Nanobody design against a Vibrionaceae nickel transport protein

The target was a nickel transport protein from the Vibrionaceae, and the sequence used may cover only one domain. Its binding site was a surface made mostly of β-strands, with hydrophobic side chains among small polar ones.

Target sequence: MKTTLTALSLILASMTATAMPSHNLDVSVHVNDGSATVKVFRDGTPIEGATVTANKFSAVTNDEGSTFYNLVSQRSQYVEFTVTDNEGNSQSVKRFITGER

Starting nanobody (VHH): EVQLLESGGGLVQPGGSLRLSCAASGRTSSIYAMGWFRQAPGKGREFVATIIWSVGITYYGDSVKGRFTISRDNSKNTAYLQMNSLRAEDTAVYYCAAPSSGDFLFDLPESYDYWGQGTQVTVSS

Every structure and effect described here was computed, by comparing predicted interfaces, and none was measured. Residues were numbered sequentially along each chain, without an antibody numbering scheme. Each variant was built from and compared with the best design up to that point, called the parent.

In the starting model, binder I52 and I57 in CDR2 and F104 in CDR3 rested against target F68, while binder F106 covered target V60. Binder S54, T58, Y59 and G102 made hydrogen bonds across the interface, and framework K65 formed a salt bridge with target E48.

Incorporating Y32A, S54D and D107N reduced predicted affinity. Y32 in CDR1 had only grazed target E100, S54 had hydrogen-bonded to target S35, and D107 in CDR3 had made no lasting contact. The variant could not be placed reliably on the target. Losing an aromatic ring or shifting the charges might have been responsible, but the replacements could not be separated.

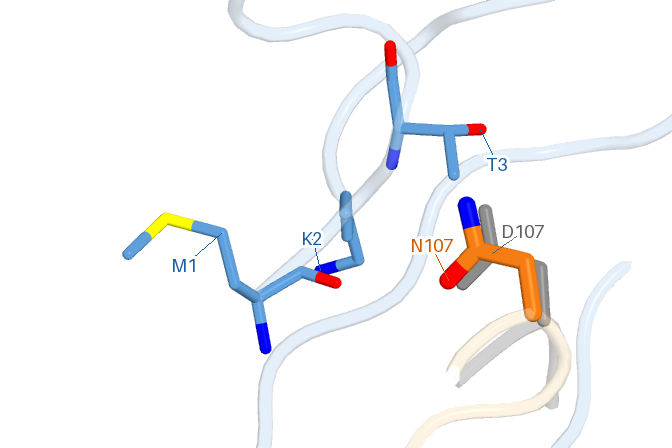
D107N overlaid on the parent's pose near target M1, K2 and T3, with the old side chain gray, the new one orange and target residues blue. These views use one predicted model apiece and draw its polar contacts as dashes; the description keeps to bonds found in a majority of the models.

F106N gave a variant modelled to associate less readily than the parent. The CDR3 phenylalanine had lain against target V60, and with asparagine no dependable binding arrangement emerged. A small polar amide was probably a poor partner for a valine side chain, which offers no hydrogen bonds.

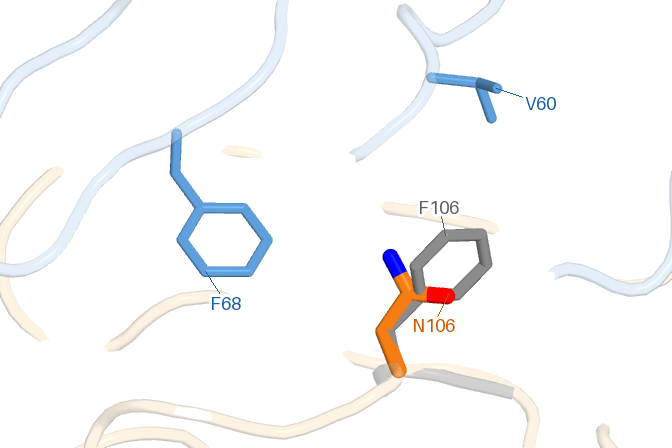
F106N overlaid on the parent's pose, with target V60 and F68.

In silico, V55A, G102D and L105I together lowered affinity. V55 in CDR2 had brushed target S35 to T37 and F68, and L105 in CDR3 had brushed target S58. The backbone of G102 had hydrogen-bonded to target N70. The variant's position was uncertain, so it was unclear whether the new charge or the altered hydrophobic side chains mattered more.

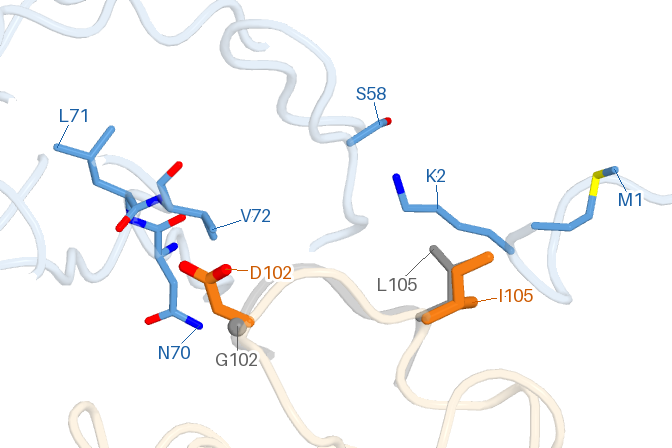
G102D and L105I overlaid on the parent's pose, with target residues including S58, N70 and V72.

Carrying S54K, G102N and L108F, the binder formed a stronger predicted interaction than the parent. K54 gave up the serine's hydrogen bond to target S35, but leaned against that residue and bonded to the backbone of target D33. N102 both touched and hydrogen-bonded to target N70, where glycine had offered only backbone. Position 108 in CDR3 made no consistent contact before or after. The longer polar side chains plausibly helped by reaching more of the target, though none was tested alone. This variant became the parent.

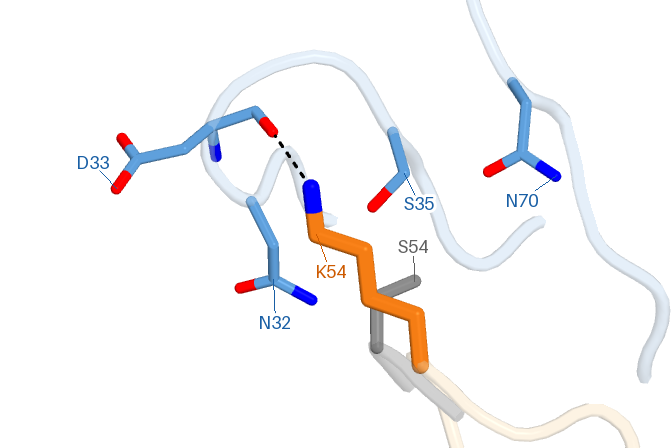
S54K with target N32, D33, S35 and N70.

The variant with T58R, Y59P and N102I was predicted to underperform the parent by a wide margin. The backbone of T58 had bonded to target N62, and Y59 had bonded to target T67 and the backbone of target V60. N102 had engaged target N70. No reliable complex was obtained. Proline and isoleucine lack side-chain hydrogen-bonding groups, and proline could also have distorted the CDR2 strand, so several causes were possible.

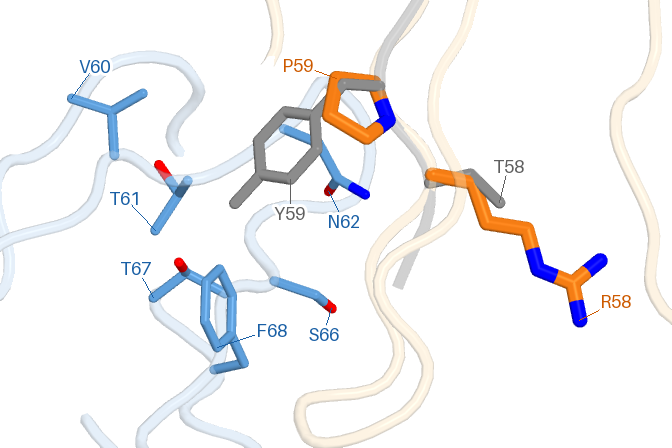
Y59P and T58R overlaid on the parent's pose, with target V60 to N62 and S66 to F68.

When Y59K was tried alone, modelled binding dropped sharply. Besides making its hydrogen bonds, the tyrosine had rested against target V60 and N62, whereas the lysine variant had no well-defined place on the target. A flexible, charged chain apparently could not stand in for a flat ring with a precisely held hydroxyl.

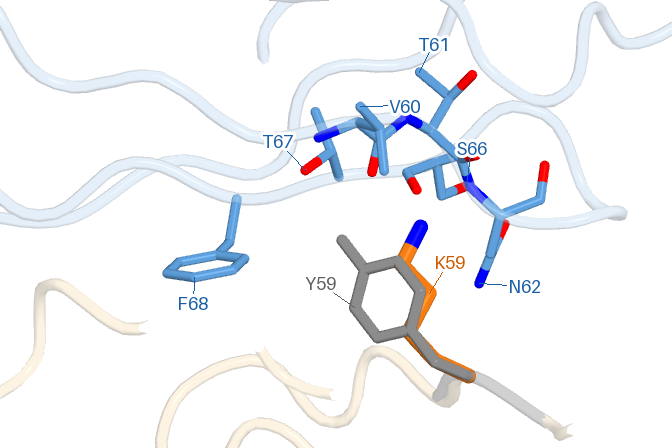
Y59K overlaid on the parent's pose, with target residues including V60, N62 and T67.

Incorporating F106L greatly reduced predicted affinity. The phenylalanine had covered target V60, and the leucine variant could not be docked with any certainty. Since leucine, like asparagine before it, did not serve, hydrophobicity alone seemed insufficient here. The size or flat shape of the ring probably mattered.

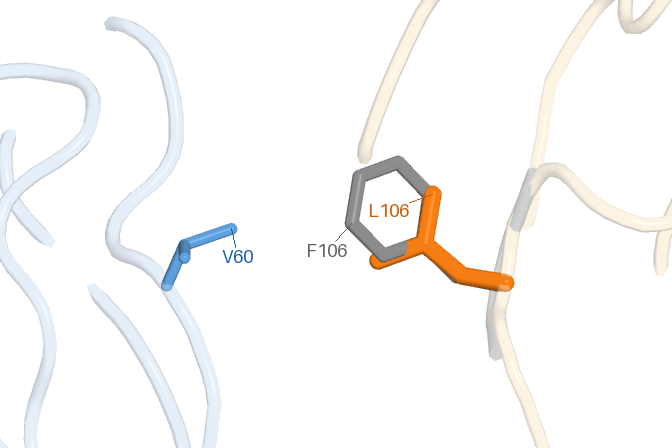
F106L overlaid on the parent's pose beside target V60.

I52L gave a variant computed to associate far less readily than the parent. I52 had sat against target F68, and with leucine the binding arrangement became uncertain. The two side chains have the same volume but branch at different carbons, which suggested that this part of CDR2 was sensitive to shape.

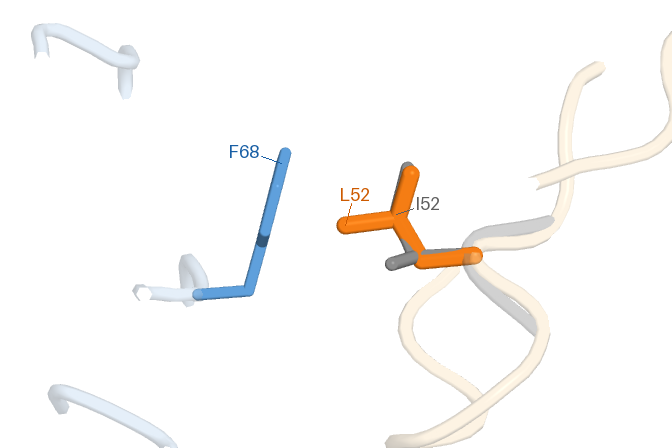
I52L overlaid on the parent's pose beside target F68.

In silico, K54P lowered affinity substantially. The lysine had touched target S35 and bonded to the backbone of target D33, and the proline variant yielded no trustworthy complex. Proline cannot donate a hydrogen bond and restricts the backbone, either of which might have mattered in this parent's CDR2.

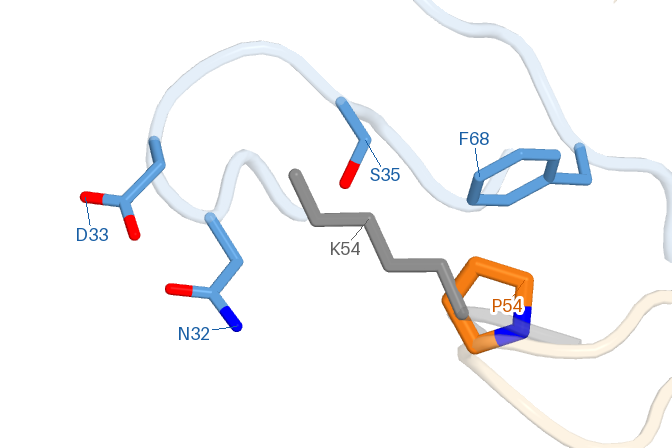
K54P with target N32, D33, S35 and F68.

Carrying I52S, the binder formed a much stronger predicted interaction than the parent. Serine still touched target F68, and binder V55 now settled against that ring too, while K54 lost its bond to target D33. Taken with the leucine result, this suggested that position 52 was crowded and that a smaller side chain let the loop close around target F68. I52S was carried forward into the new parent.

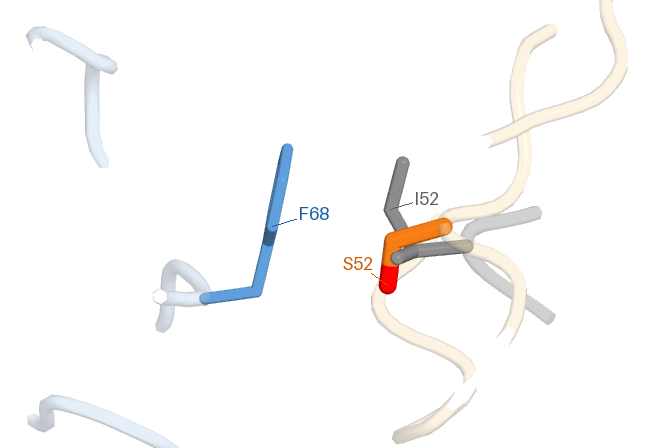
I52S beside target F68.

The variant with Y32Q, Y59I and F104I was predicted to fall far short of the parent. Y32 had lightly touched target N70 and V72, Y59 had held its hydrogen bonds while lying against target V60, N62 and F68, and F104 had also met target F68. The variant's placement was unreliable. Every replacement removed an aromatic ring, so none could be singled out, although the result agreed with the earlier sensitivity of Y59.

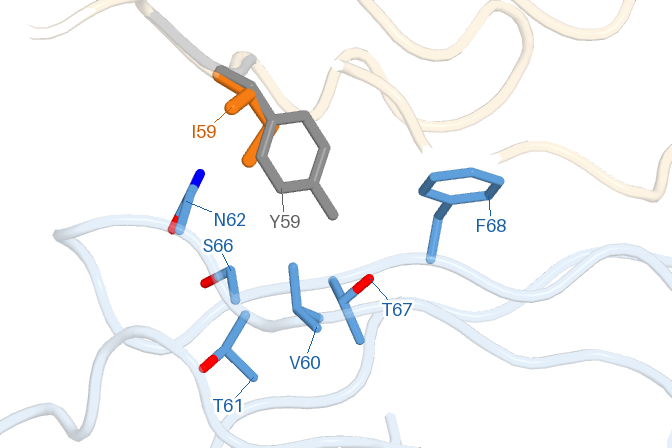
Y59I overlaid on the parent's pose, with target residues including V60, N62, T67 and F68.

With Y32W, N102S and F106Q, modelled binding fell steeply. In this parent N102 lay against target F57, N70 and V72 and hydrogen-bonded to both the side chain and backbone of target N70. Y32 was at the fringe of the interface, and F106 still covered target V60. No clear binding arrangement was found. Serine's shorter reach, tryptophan's bulk and another polar residue at 106 were all possible causes.

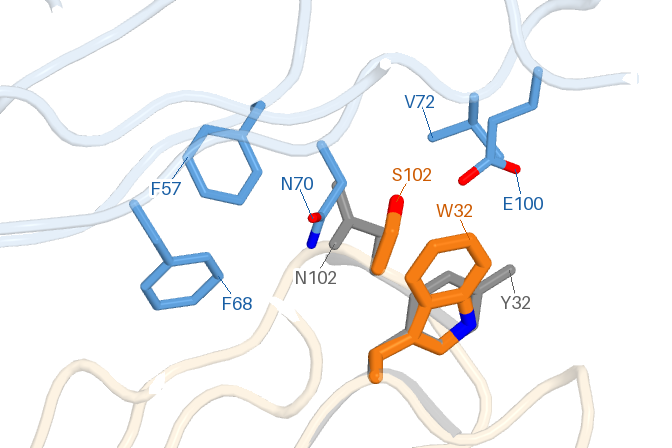
N102S and Y32W overlaid on the parent's pose, with target residues including F57, N70 and V72.

Incorporating K54P, now in the parent containing S52, boosted predicted affinity. Proline kept the contact with target S35 but gave up a salt bridge that the lysine had formed with target E100. Binder Y32 came to rest against target F57 and F68, and the backbone of binder W53 bonded to target N70. Meanwhile binder Y59 lost its nonpolar contacts with target V60 and F68, and N102 lost its bond to target N70.

The two K54P variants differed only at position 52, so the effect of proline depended on that neighbor. The smaller serine may have left room for a loop shape that proline then stiffened. This variant became the parent, with binder N102, D103 and F104 now running along target S58.

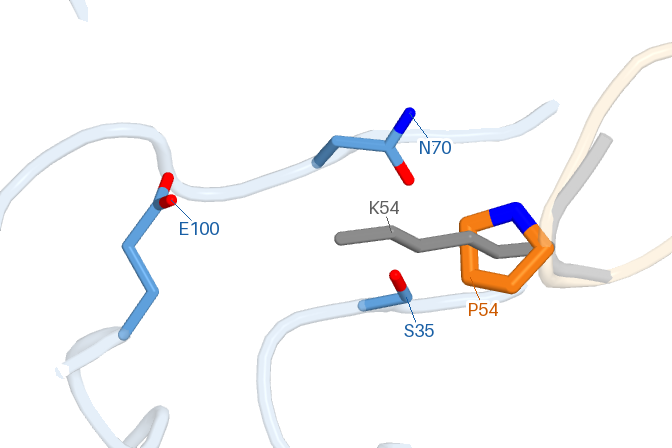
K54P with target S35, N70 and E100.

D103V gave a variant modelled to associate much less readily than the parent. The CDR3 aspartate had hydrogen-bonded to target S58. Valine instead touched target F57 and A59, and the binder adopted a different pose. The polar bond may have helped hold CDR3 in register, a role that the new hydrophobic contacts did not seem to fill.

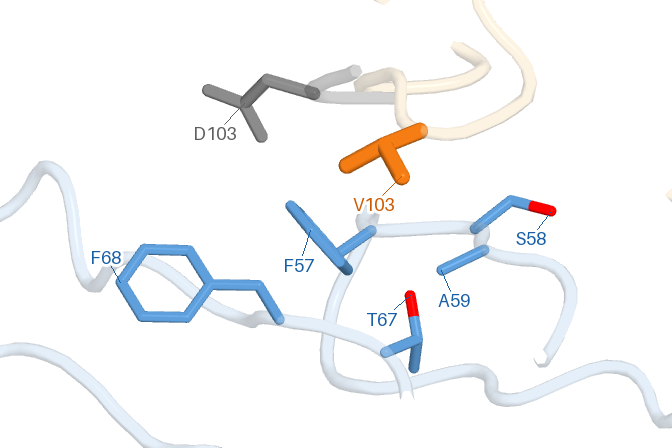
D103V with the parent overlaid on the variant's pose, near target residues including F57, S58 and A59.

In silico, P99A caused a large loss of affinity. P99, near the base of CDR3, had made no persistent contact with the target, yet the alanine variant could not be positioned reliably. The contacts did not explain this, though the proline may have supported the loop's shape.

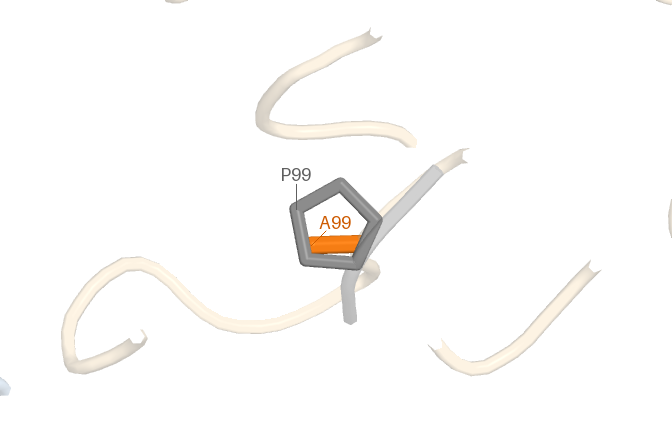
P99A overlaid on the parent's pose, with no target residue close enough to be drawn.

Carrying N102Y, the binder formed a far weaker predicted interaction than the parent. N102 had touched target K56 and paired backbone to backbone with target S58. Y102 paired with the backbone of target V60 instead, in a changed pose. The bulky ring possibly did not fit the original position and pushed CDR3 along the target strand.

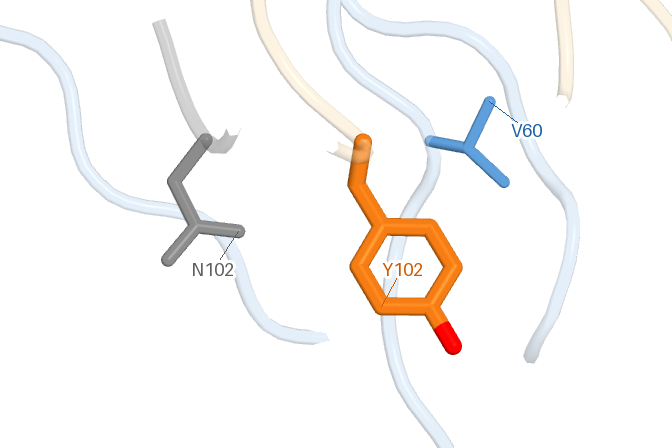
N102Y with the parent overlaid on the variant's pose, beside target V60.

The variant with I57P, Y59W and F104S was predicted to underperform the parent badly. I57 had spanned target S66, T67 and F68, and Y59 had bonded to target V60 and T67. F104 had paired with the backbone of target S58 while touching target A59 and F68. No dependable complex remained. The replacements reduced hydrophobic cover for target F68 and removed the tyrosine hydroxyl, and their separate effects were unknown.

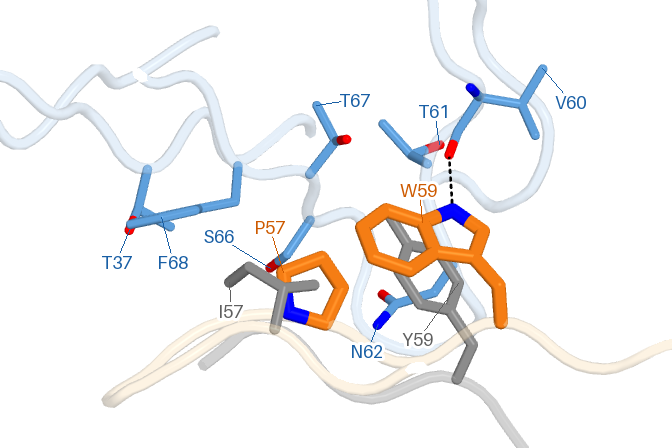
Y59W and I57P with target residues including V60, N62, S66, T67 and F68.

When S52G, Y59F and F104R were tried, modelled binding dropped markedly. S52 and F104 had both contacted target F68, and Y59 had supplied its hydrogen bonds to target V60 and T67. The variant's binding arrangement was uncertain. Phenylalanine kept the ring at 59 without the hydroxyl, but a more flexible CDR2 or a charge beside target F68 could equally have caused the loss.

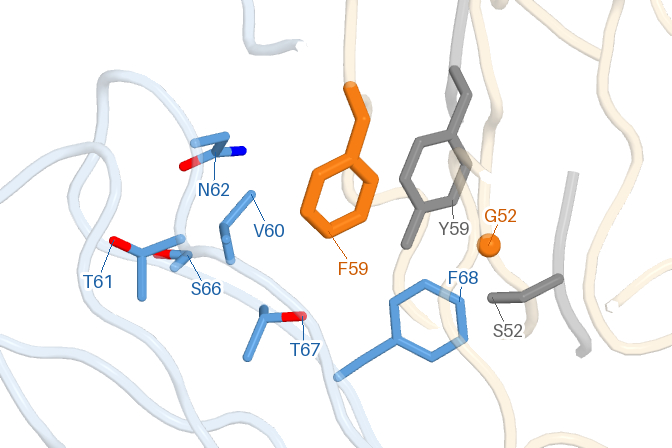
Y59F and S52G with target residues including V60, N62, T67 and F68.

Incorporating P109E strongly reduced predicted affinity. P109 in CDR3 had no regular contact with the target, and the glutamate variant gave no reliable placement. As with P99A, the contacts offered no explanation, and a loss of loop rigidity or the added charge could only be suspected.

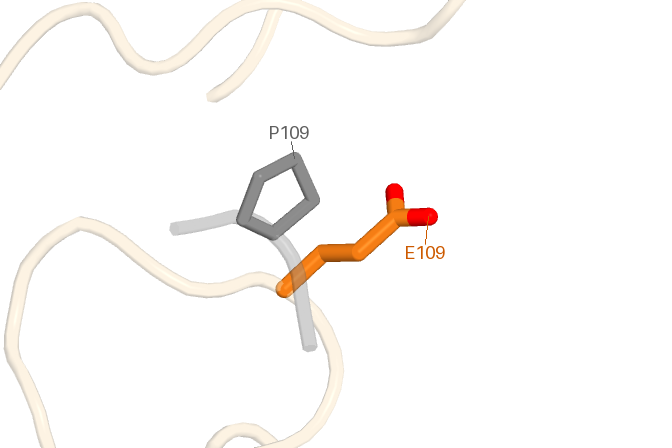
P109E overlaid on the parent's pose, with no target residue near enough to be drawn.

The best design carried I52S, S54P, G102N and L108F relative to the start. Its interface was modelled with confidence, and it was predicted to bind far better than the starting nanobody.

Final sequence: EVQLLESGGGLVQPGGSLRLSCAASGRTSSIYAMGWFRQAPGKGREFVATISWPVGITYYGDSVKGRFTISRDNSKNTAYLQMNSLRAEDTAVYYCAAPSSNDFLFDFPESYDYWGQGTQVTVSS

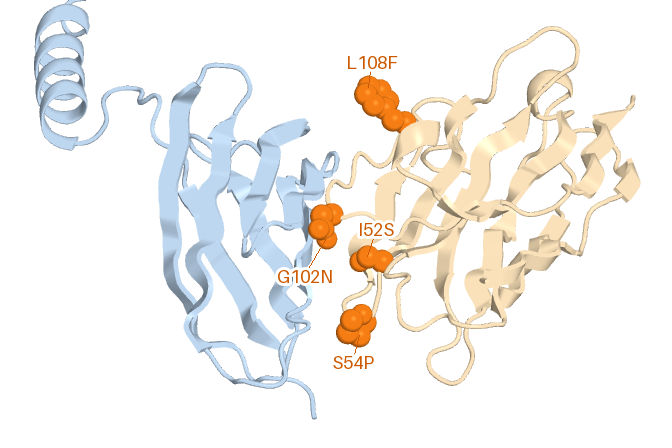
The whole final complex, with the target pale blue, the binder pale orange and side chains that differ from the start as orange spheres.

Overall, the predictions favored a binder that surrounded target F68, using the aromatic Y32 and F104, the aliphatic V55 and I57, and a small serine at 52 in preference to isoleucine or leucine. Proline at 54, against target S35, was favored only once that serine was present. Around target V60, N62 and T67, they favored a tyrosine at 59, with both ring and hydroxyl, and a phenylalanine at 106. Every variant that changed either residue was predicted to bind less well.

Along target S58, the predictions favored a compact polar residue at 102, aspartate at 103 and backbone pairing by N102 and F104. Backbone bonds from binder W53 and T58 to target N70 and N62, and a salt bridge from binder K65 to target D63, completed the modelled interface, though their individual worth was untested. The changes to avoid were a bulky ring at 102, a hydrophobic residue in place of D103, loss of the rings at 59 or 106, and replacement of P99 or P109, which appeared to matter even without steady contact with the target.